The starting design was a helical minibinder of 91 residues, modelled against a baseplate wedge subunit, or possibly one domain of it.

Target sequence: MGLNLNDIQFTYKILYDLYDVYLVSNNIGSHNRSKEQPFIDLYIEYLDSVGEYIKKNYSTFIDGNDKFDFYGVQSYNGIIHVQFQEITDRGFIEIKVVKLVNL

Starting design: GIKSAKEFFKEILELIKEAVKKAKSKAPDIDAELVDALLKLLDKMIKLADDDDDDDDDDDDEFKEKFEKLIEKAQDVVEEMQEEMEKKKKQ

Co-folded model of the target and the binder:
Amino acid sequence: MGLNLNDIQFTYKILYDLYDVYLVSNNIGSHNRSKEQPFIDLYIEYLDSVGEYIKKNYSTFIDGNDKFDFYGVQSYNGIIHVQFQEITDRGFIEIKVVKLVNL
Amino acid sequence: GIKSAKEFFKEILELIKEAVKKAKSKAPDIDAELVDALLKLLDKMIKLADDDDDDDDDDDDEFKEKFEKLIEKAQDVVEEMQEEMEKKKKQ
Repeated sequence: MGLNLNDIQFTYKILYDLYDVYLVSNNIGSHNRSKEQPFIDLYIEYLDSVGEYIKKNYSTFIDGNDKFDFYGVQSYNGIIHVQFQEITDRGFIEIKVVKLVNL
Repeated sequence: GIKSAKEFFKEILELIKEAVKKAKSKAPDIDAELVDALLKLLDKMIKLADDDDDDDDDDDDEFKEKFEKLIEKAQDVVEEMQEEMEKKKKQ
């Protein structure tokens, strides 16, 4: 039972920072990340893999009496976040965003 | 299919190795010694994760400590890459 969610986040940070090295080397501003095709497939594959892992092992999030279902993962500033959703009785969608390491 | 945690980590580390090689190819002014150091660290992490058929007979805490130290060293190498690249591009 060795590896945990912190290890996933810290390992992801390596990829994120390496990507930043590439951007700086080629004078690509952070606003143009969608034009970084050399990494885009690997980056997507990494986050998709994390998403599948979280969906299997952390499929629900409980906040008080409310239960939220896994919706997706996202990266913000090198930090992985997990999105959970609930559709209320009134039909409104409520999204909870939680840092990966806080699950 | 869903994989064990160690198999999951092995796969994402292989993705990072691919990213390192691609970065060197597309950004040749990255210090080659830092690239080599990073690749060696990633290989050690993959080998450590791949040896789980022994199931880390001694202690899961020992495996985790070794793995996390390697993560930290790899982070340090990439941070050095970032610092060197920022310096080169500003001057």

The binder met a largely helical surface, mainly through its first and third helices. Helix 1 ran from target Y53 and V50, past Y46 and L42, to F39 and P38. Helix 3 followed the target from D7 through I14 and V21 to S25, which also formed a hydrogen bond with D29 in a binder loop.

All structures and binding effects described here were computed, and none was measured. Each mutant was built on the best design so far, called the parent, and compared with it.

## Mutant 1: D29L

D29L yielded a far looser predicted binder. Leucine could not reproduce the aspartate's hydrogen bond to target S25 and only grazed that residue. Binder A23 also lost target L18 and F39, and binder K26 lost P38. This suggested that the loop's polar contact helped seat the neighbouring end of helix 1.

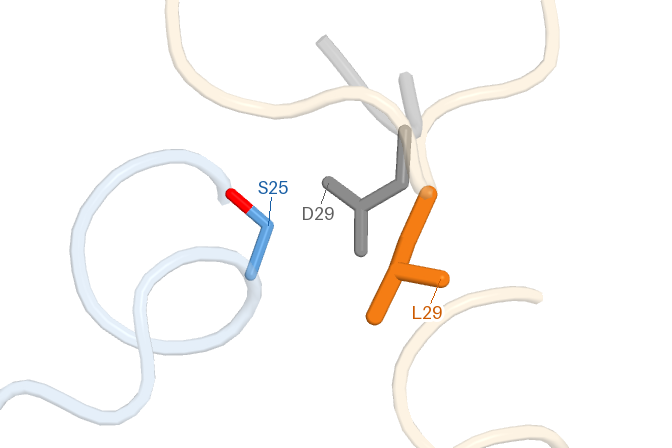
D29L beside target S25, with the old side chain gray, the new one orange and the target's residues blue. These views use one predicted model apiece and draw its polar contacts as dashes; the text counts only contacts that most of the models share.

## Mutant 2: I2V, A5G, K22E

The I2V, A5G and K22E mutant was predicted to be less able to bind than the parent. Binder V2 settled against target K56, and E22 touched target F39 as well as P38, while G5 made only glancing contacts. Elsewhere, binder K26 lost target P38 and binder A74 lost I14. Glycine tends to destabilize a helix and may have contributed, but the replacements were not tested separately.

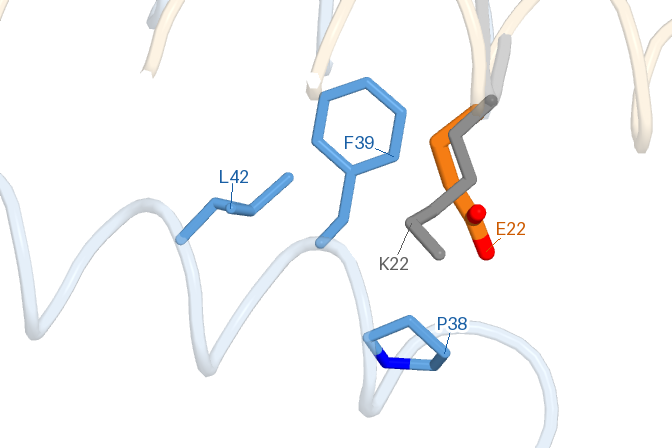
K22E with target P38, F39 and L42.

## Mutant 3: I12L

With I12L, predicted binding stayed about flat. Leucine kept the contact with target Y46 and added I8, as might suit a similarly sized side chain in a hydrophobic patch. Against that, the binder lost contacts with target P38 and I14, along with the hydrogen bond from its Q82 to target D20. The starting design remained the parent.

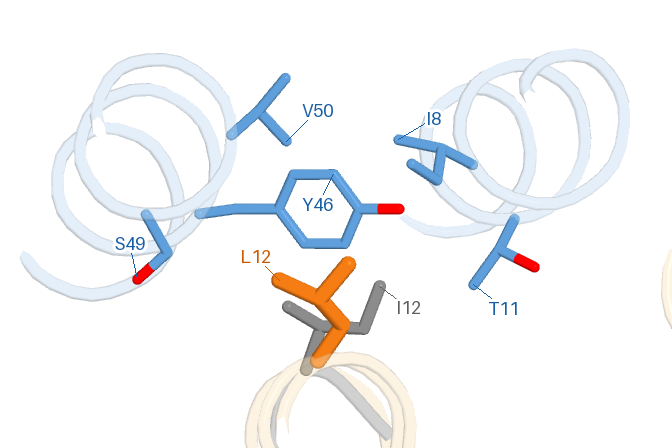
I12L with target I8, T11, Y46, S49 and V50.

## Mutant 4: L15I

L15I left the design a stronger binder in the prediction. Leucine had rested against target E45 and Y46, and isoleucine kept both while reaching L42. Binder E11 gained a hydrogen bond to target S49, although binder K26 lost P38. Since the two side chains are equal in size, the gain probably came from shape, with branching nearer the backbone fitting this face of the target helix better. This mutant became the parent.

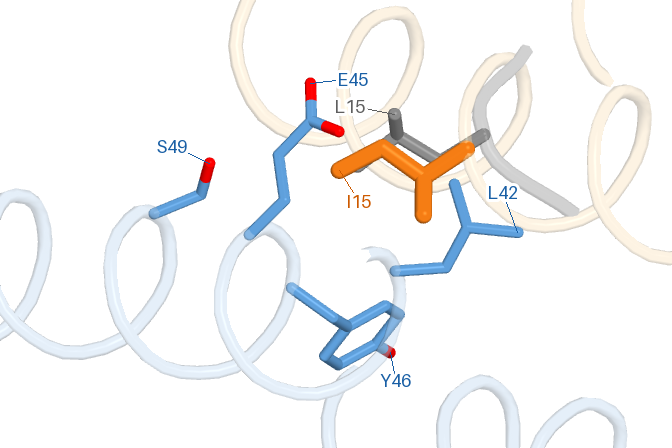
L15I with target L42, E45, Y46 and S49.

## Mutant 5: I15V, E18L, V20Y

Computationally, the binder carrying I15V, E18L and V20Y compared very unfavorably with the parent, and it could not be placed reliably on the target. In the parent, binder I15 and E18 both touched target L42, and V20 lay against target L18. Valine might have underfilled position 15, or tyrosine crowded position 20, but there were no dependable new contacts to check either idea against.

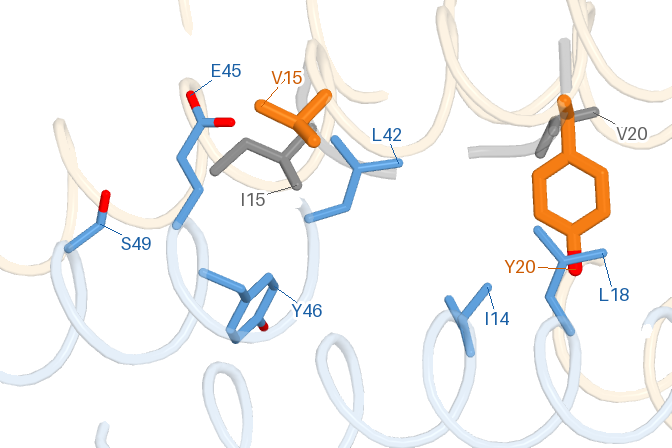
I15V and V20Y overlaid on the parent's pose, with target I14, L18, L42, E45, Y46 and S49.

## Mutant 6: F9V, F63N, K64R

According to the prediction, the F9V, F63N and K64R mutant bound about as well as the parent. Binder V9 kept target L3 but gave up D7 and I8, and N63 only brushed target M1, where phenylalanine had covered M1 and L3. Binder R64, however, formed a salt bridge with target D7 and a hydrogen bond to the backbone of G2. New polar contacts may have offset the lost aromatic packing. The parent was kept.

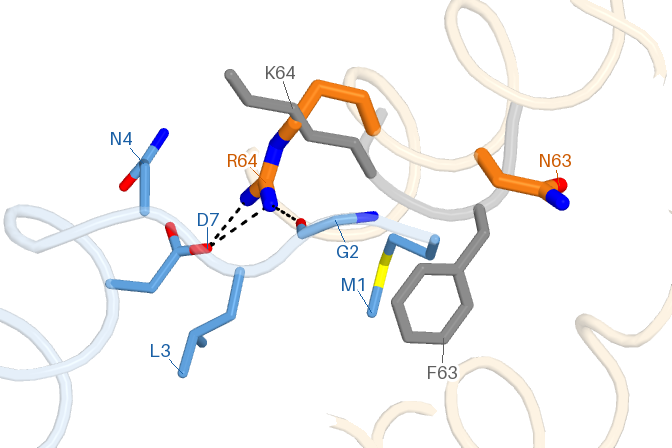
K64R and F63N with target M1, G2, L3, N4 and D7.

## Mutant 7: I2L, E18M, K89L

I2L, E18M and K89L together yielded a predicted binder roughly equivalent to the parent, and were not carried forward. Binder L2 found target K56, and M18 lay against target L42 as the glutamate had. Binder L89 kept target V24 and reached I28, but lost S25 and the lysine's hydrogen bond to its backbone. Binder K26 also lost its backbone hydrogen bond to target N26. The added hydrophobic contact seemed to do no more than cover the losses.

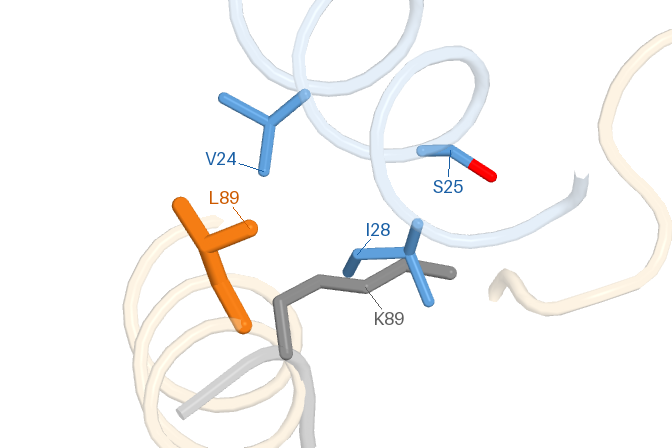
K89L with target V24, S25 and I28.

## Mutant 8: M81F

M81F was predicted to leave the binder much less able to bind, with no trustworthy placement on the target. The methionine had rested against target V21. A rigid aromatic ring probably could not fit the space that a flexible chain had occupied, although no reliable structure showed such a clash.

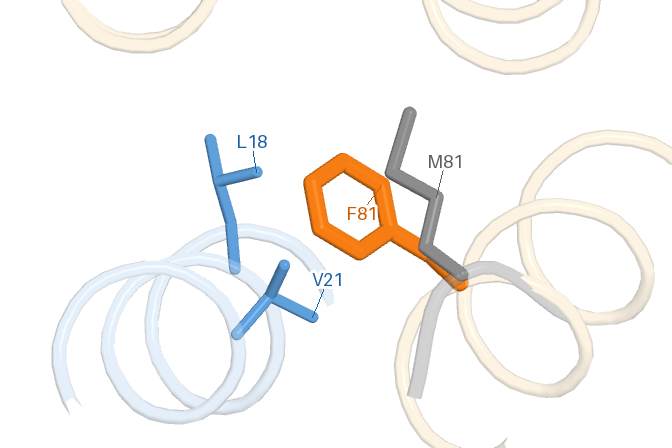
M81F overlaid on the parent's pose, with target L18 and V21.

## Mutant 9: I16V, A49I, M81I

When I16V, A49I and M81I were applied, predicted binding went up. Binder V16 kept target Y46 and exchanged T11 and L15 for I14. Position 49 in binder helix 2 had made no consistent contact as alanine, but as isoleucine it reached target M1 and L3. Binder F9 also shifted from target D7 to M1, while I81 maintained the contact with target V21.

Better hydrophobic cover of the target's N-terminus was a plausible explanation, though no replacement could be credited alone. All three were carried forward in the new parent.

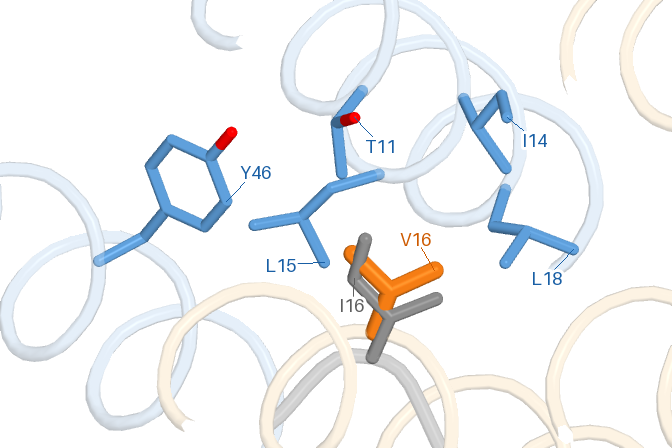
I16V with target T11, I14, L15, L18 and Y46.

## Mutant 10: P28K

P28K left the design an about equally good binder in the model. Proline had scarcely met target S25, whereas the lysine made a backbone hydrogen bond to it. Nearby, binder I30 lost target V21, so the loop appeared to trade one contact for another. The parent was unchanged.

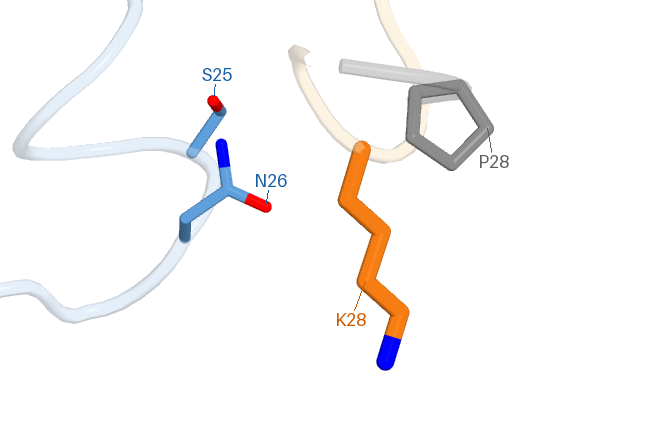
P28K with target S25 and N26.

## Mutant 11: I12L, P28K, M85A

In the computation, the binder carrying I12L, P28K and M85A bound less favorably than the parent. Binder L12 added target V50 to I8 and Y46, but binder F9 moved from target M1 back to D7. This time K28 made no lasting contact, and A85 hardly reached target S25, which the methionine had covered. P28K alone had been neutral on this parent, making the shortened side chain at 85 and the leucine at 12 the likelier causes.

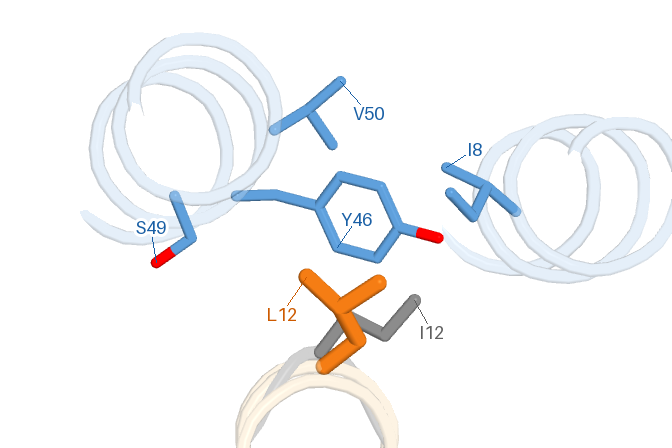
I12L with target I8, Y46, S49 and V50.

## Mutant 12: A5M, I12L, K89A

The A5M, I12L and K89A mutant was predicted to bind worse than the parent. Binder M5 spread over target L3, N4, I8 and Y53, and L12 again reached target V50, while A89 nearly lost target V24. Binder F9 again left target M1, and binder K3 lost its backbone hydrogen bond to target K56. The methionine's broad new contact was not enough to make the combination an improvement.

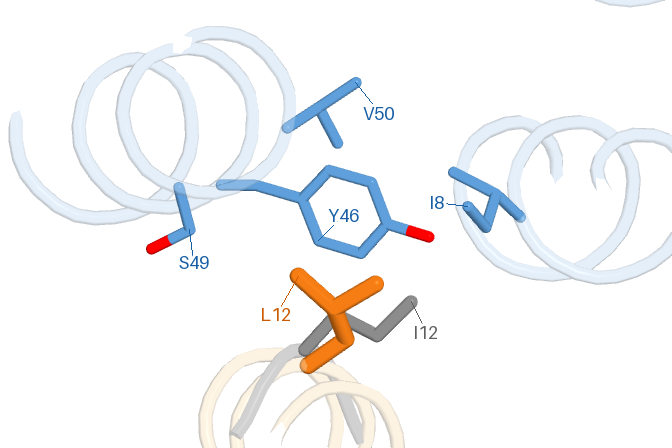
I12L beside target I8, Y46, S49 and V50.

## Mutant 13: I12F, A19E, F67Y

I12F, A19E and F67Y yielded a far looser predicted binder whose position on the target was uncertain. In the parent, binder I12 had touched target I8 and Y46, A19 had faced target F39, and F67 had covered target L3 and D7. The replacements brought a ring, a charge and a hydroxyl, respectively, into largely nonpolar contacts. Any of them could have been responsible.

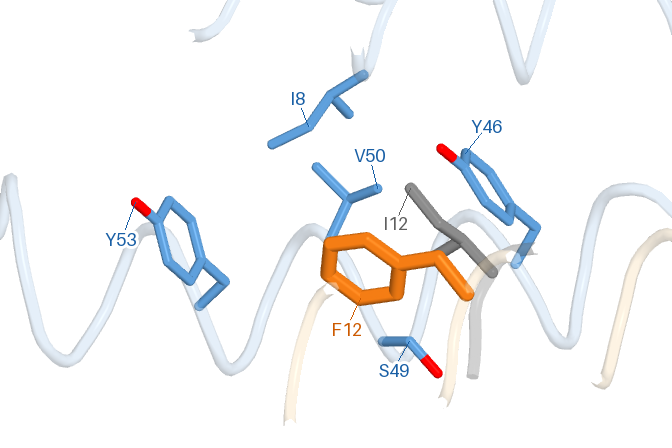
I12F with target I8, Y46, S49, V50 and Y53.

## Mutant 14: I12L, E18A, F63W

I12L, E18A and F63W were predicted to leave the binder less able to bind. Binder A18 still touched target L42, but W63 kept only L3 of the target's M1 and L3. Binder L12 reached target V50, F9 exchanged target M1 for D7, and the backbone hydrogen bond from binder K3 to target K56 disappeared.

Every I12L mutant of this parent showed that shift of F9 and fared worse in the prediction. Leucine may therefore have disturbed the contacts around target M1, but it had been neutral in the starting design and was never tested alone here.

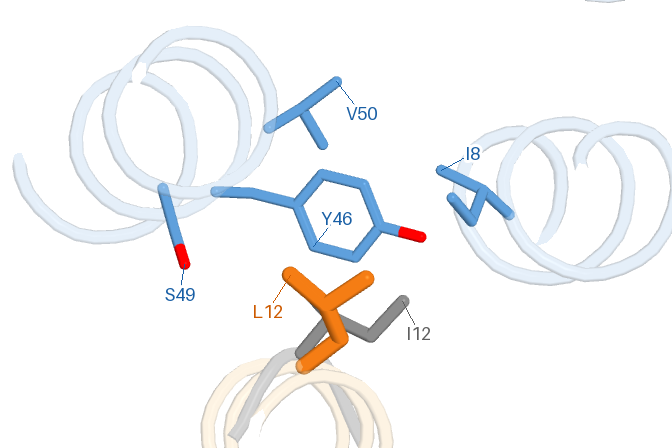
I12L among target I8, Y46, S49 and V50.

## Mutant 15: V16H, A19L, I49F

With V16H, A19L and I49F, predicted binding fell sharply, and the model found no convincing arrangement of the complex. Binder V16 had sat against target I14 and Y46, A19 against F39, and I49 against M1 and L3. Every replacement was bulkier, and histidine was also more polar, so crowding was a reasonable but unconfirmed explanation.

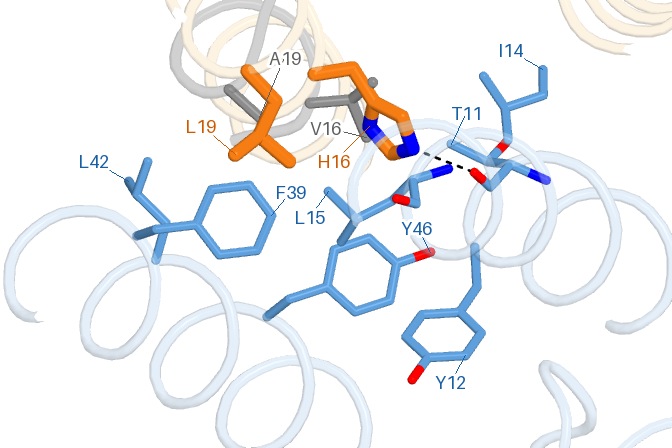
V16H and A19L with target T11, Y12, I14, L15, F39, L42 and Y46.

## Mutant 16: Q82K

Q82K left predicted binding about as good as the parent's. Lysine kept the glutamine's contacts with target D17 and V21 and formed a salt bridge with D17. It also came near the positive target K13, while binder E79 approached the negative D17. These repulsions may have cancelled the benefit, and the replacement was not kept.

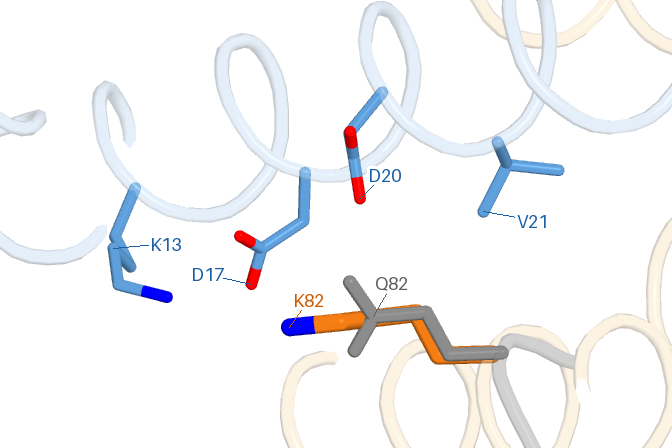
Q82K with target K13, D17, D20 and V21.

## What the predictions favored

The best design was mutant 9, which carried L15I, I16V, A49I and M81I. It was predicted to bind far better than the starting design, and its interface was modelled with confidence.

Final design: GIKSAKEFFKEILEIVKEAVKKAKSKAPDIDAELVDALLKLLDKMIKLIDDDDDDDDDDDDEFKEKFEKLIEKAQDVVEEIQEEMEKKKKQ

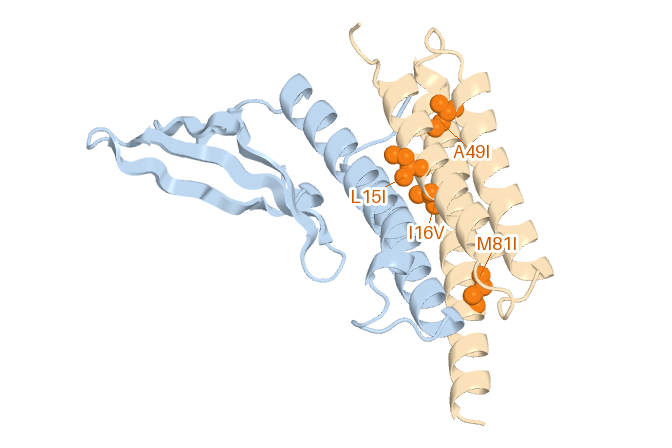
The whole final complex, with the target pale blue, the binder pale orange and the side chains that differ from the start as orange spheres.

The predictions favored compact, branched hydrophobic side chains along the centre of the interface. Binder I12, I15 and V16 gathered around target Y46, with isoleucine at 15 the only replacement shown to help by itself. Binder I81 met target V21, and the small A19 faced target F39. Aromatic residues sat toward one end, with binder F8 against target I8, V50 and Y53, and binder F9, F63 and F67 joining I49 around target L3.

At the edges, the predictions favored aspartate over leucine at binder position 29 and, less certainly, keeping long side chains at 85 and 89 near target S25 and V24. Mutants with new salt bridges to target D7 or D17 brought no net gain. The clearest things to avoid were removing the polar side chain at 29 and placing phenylalanine at 81. Rings at binder positions 12, 16, 20 and 49 and larger residues at 19 also warranted caution, although they were only tested in combinations.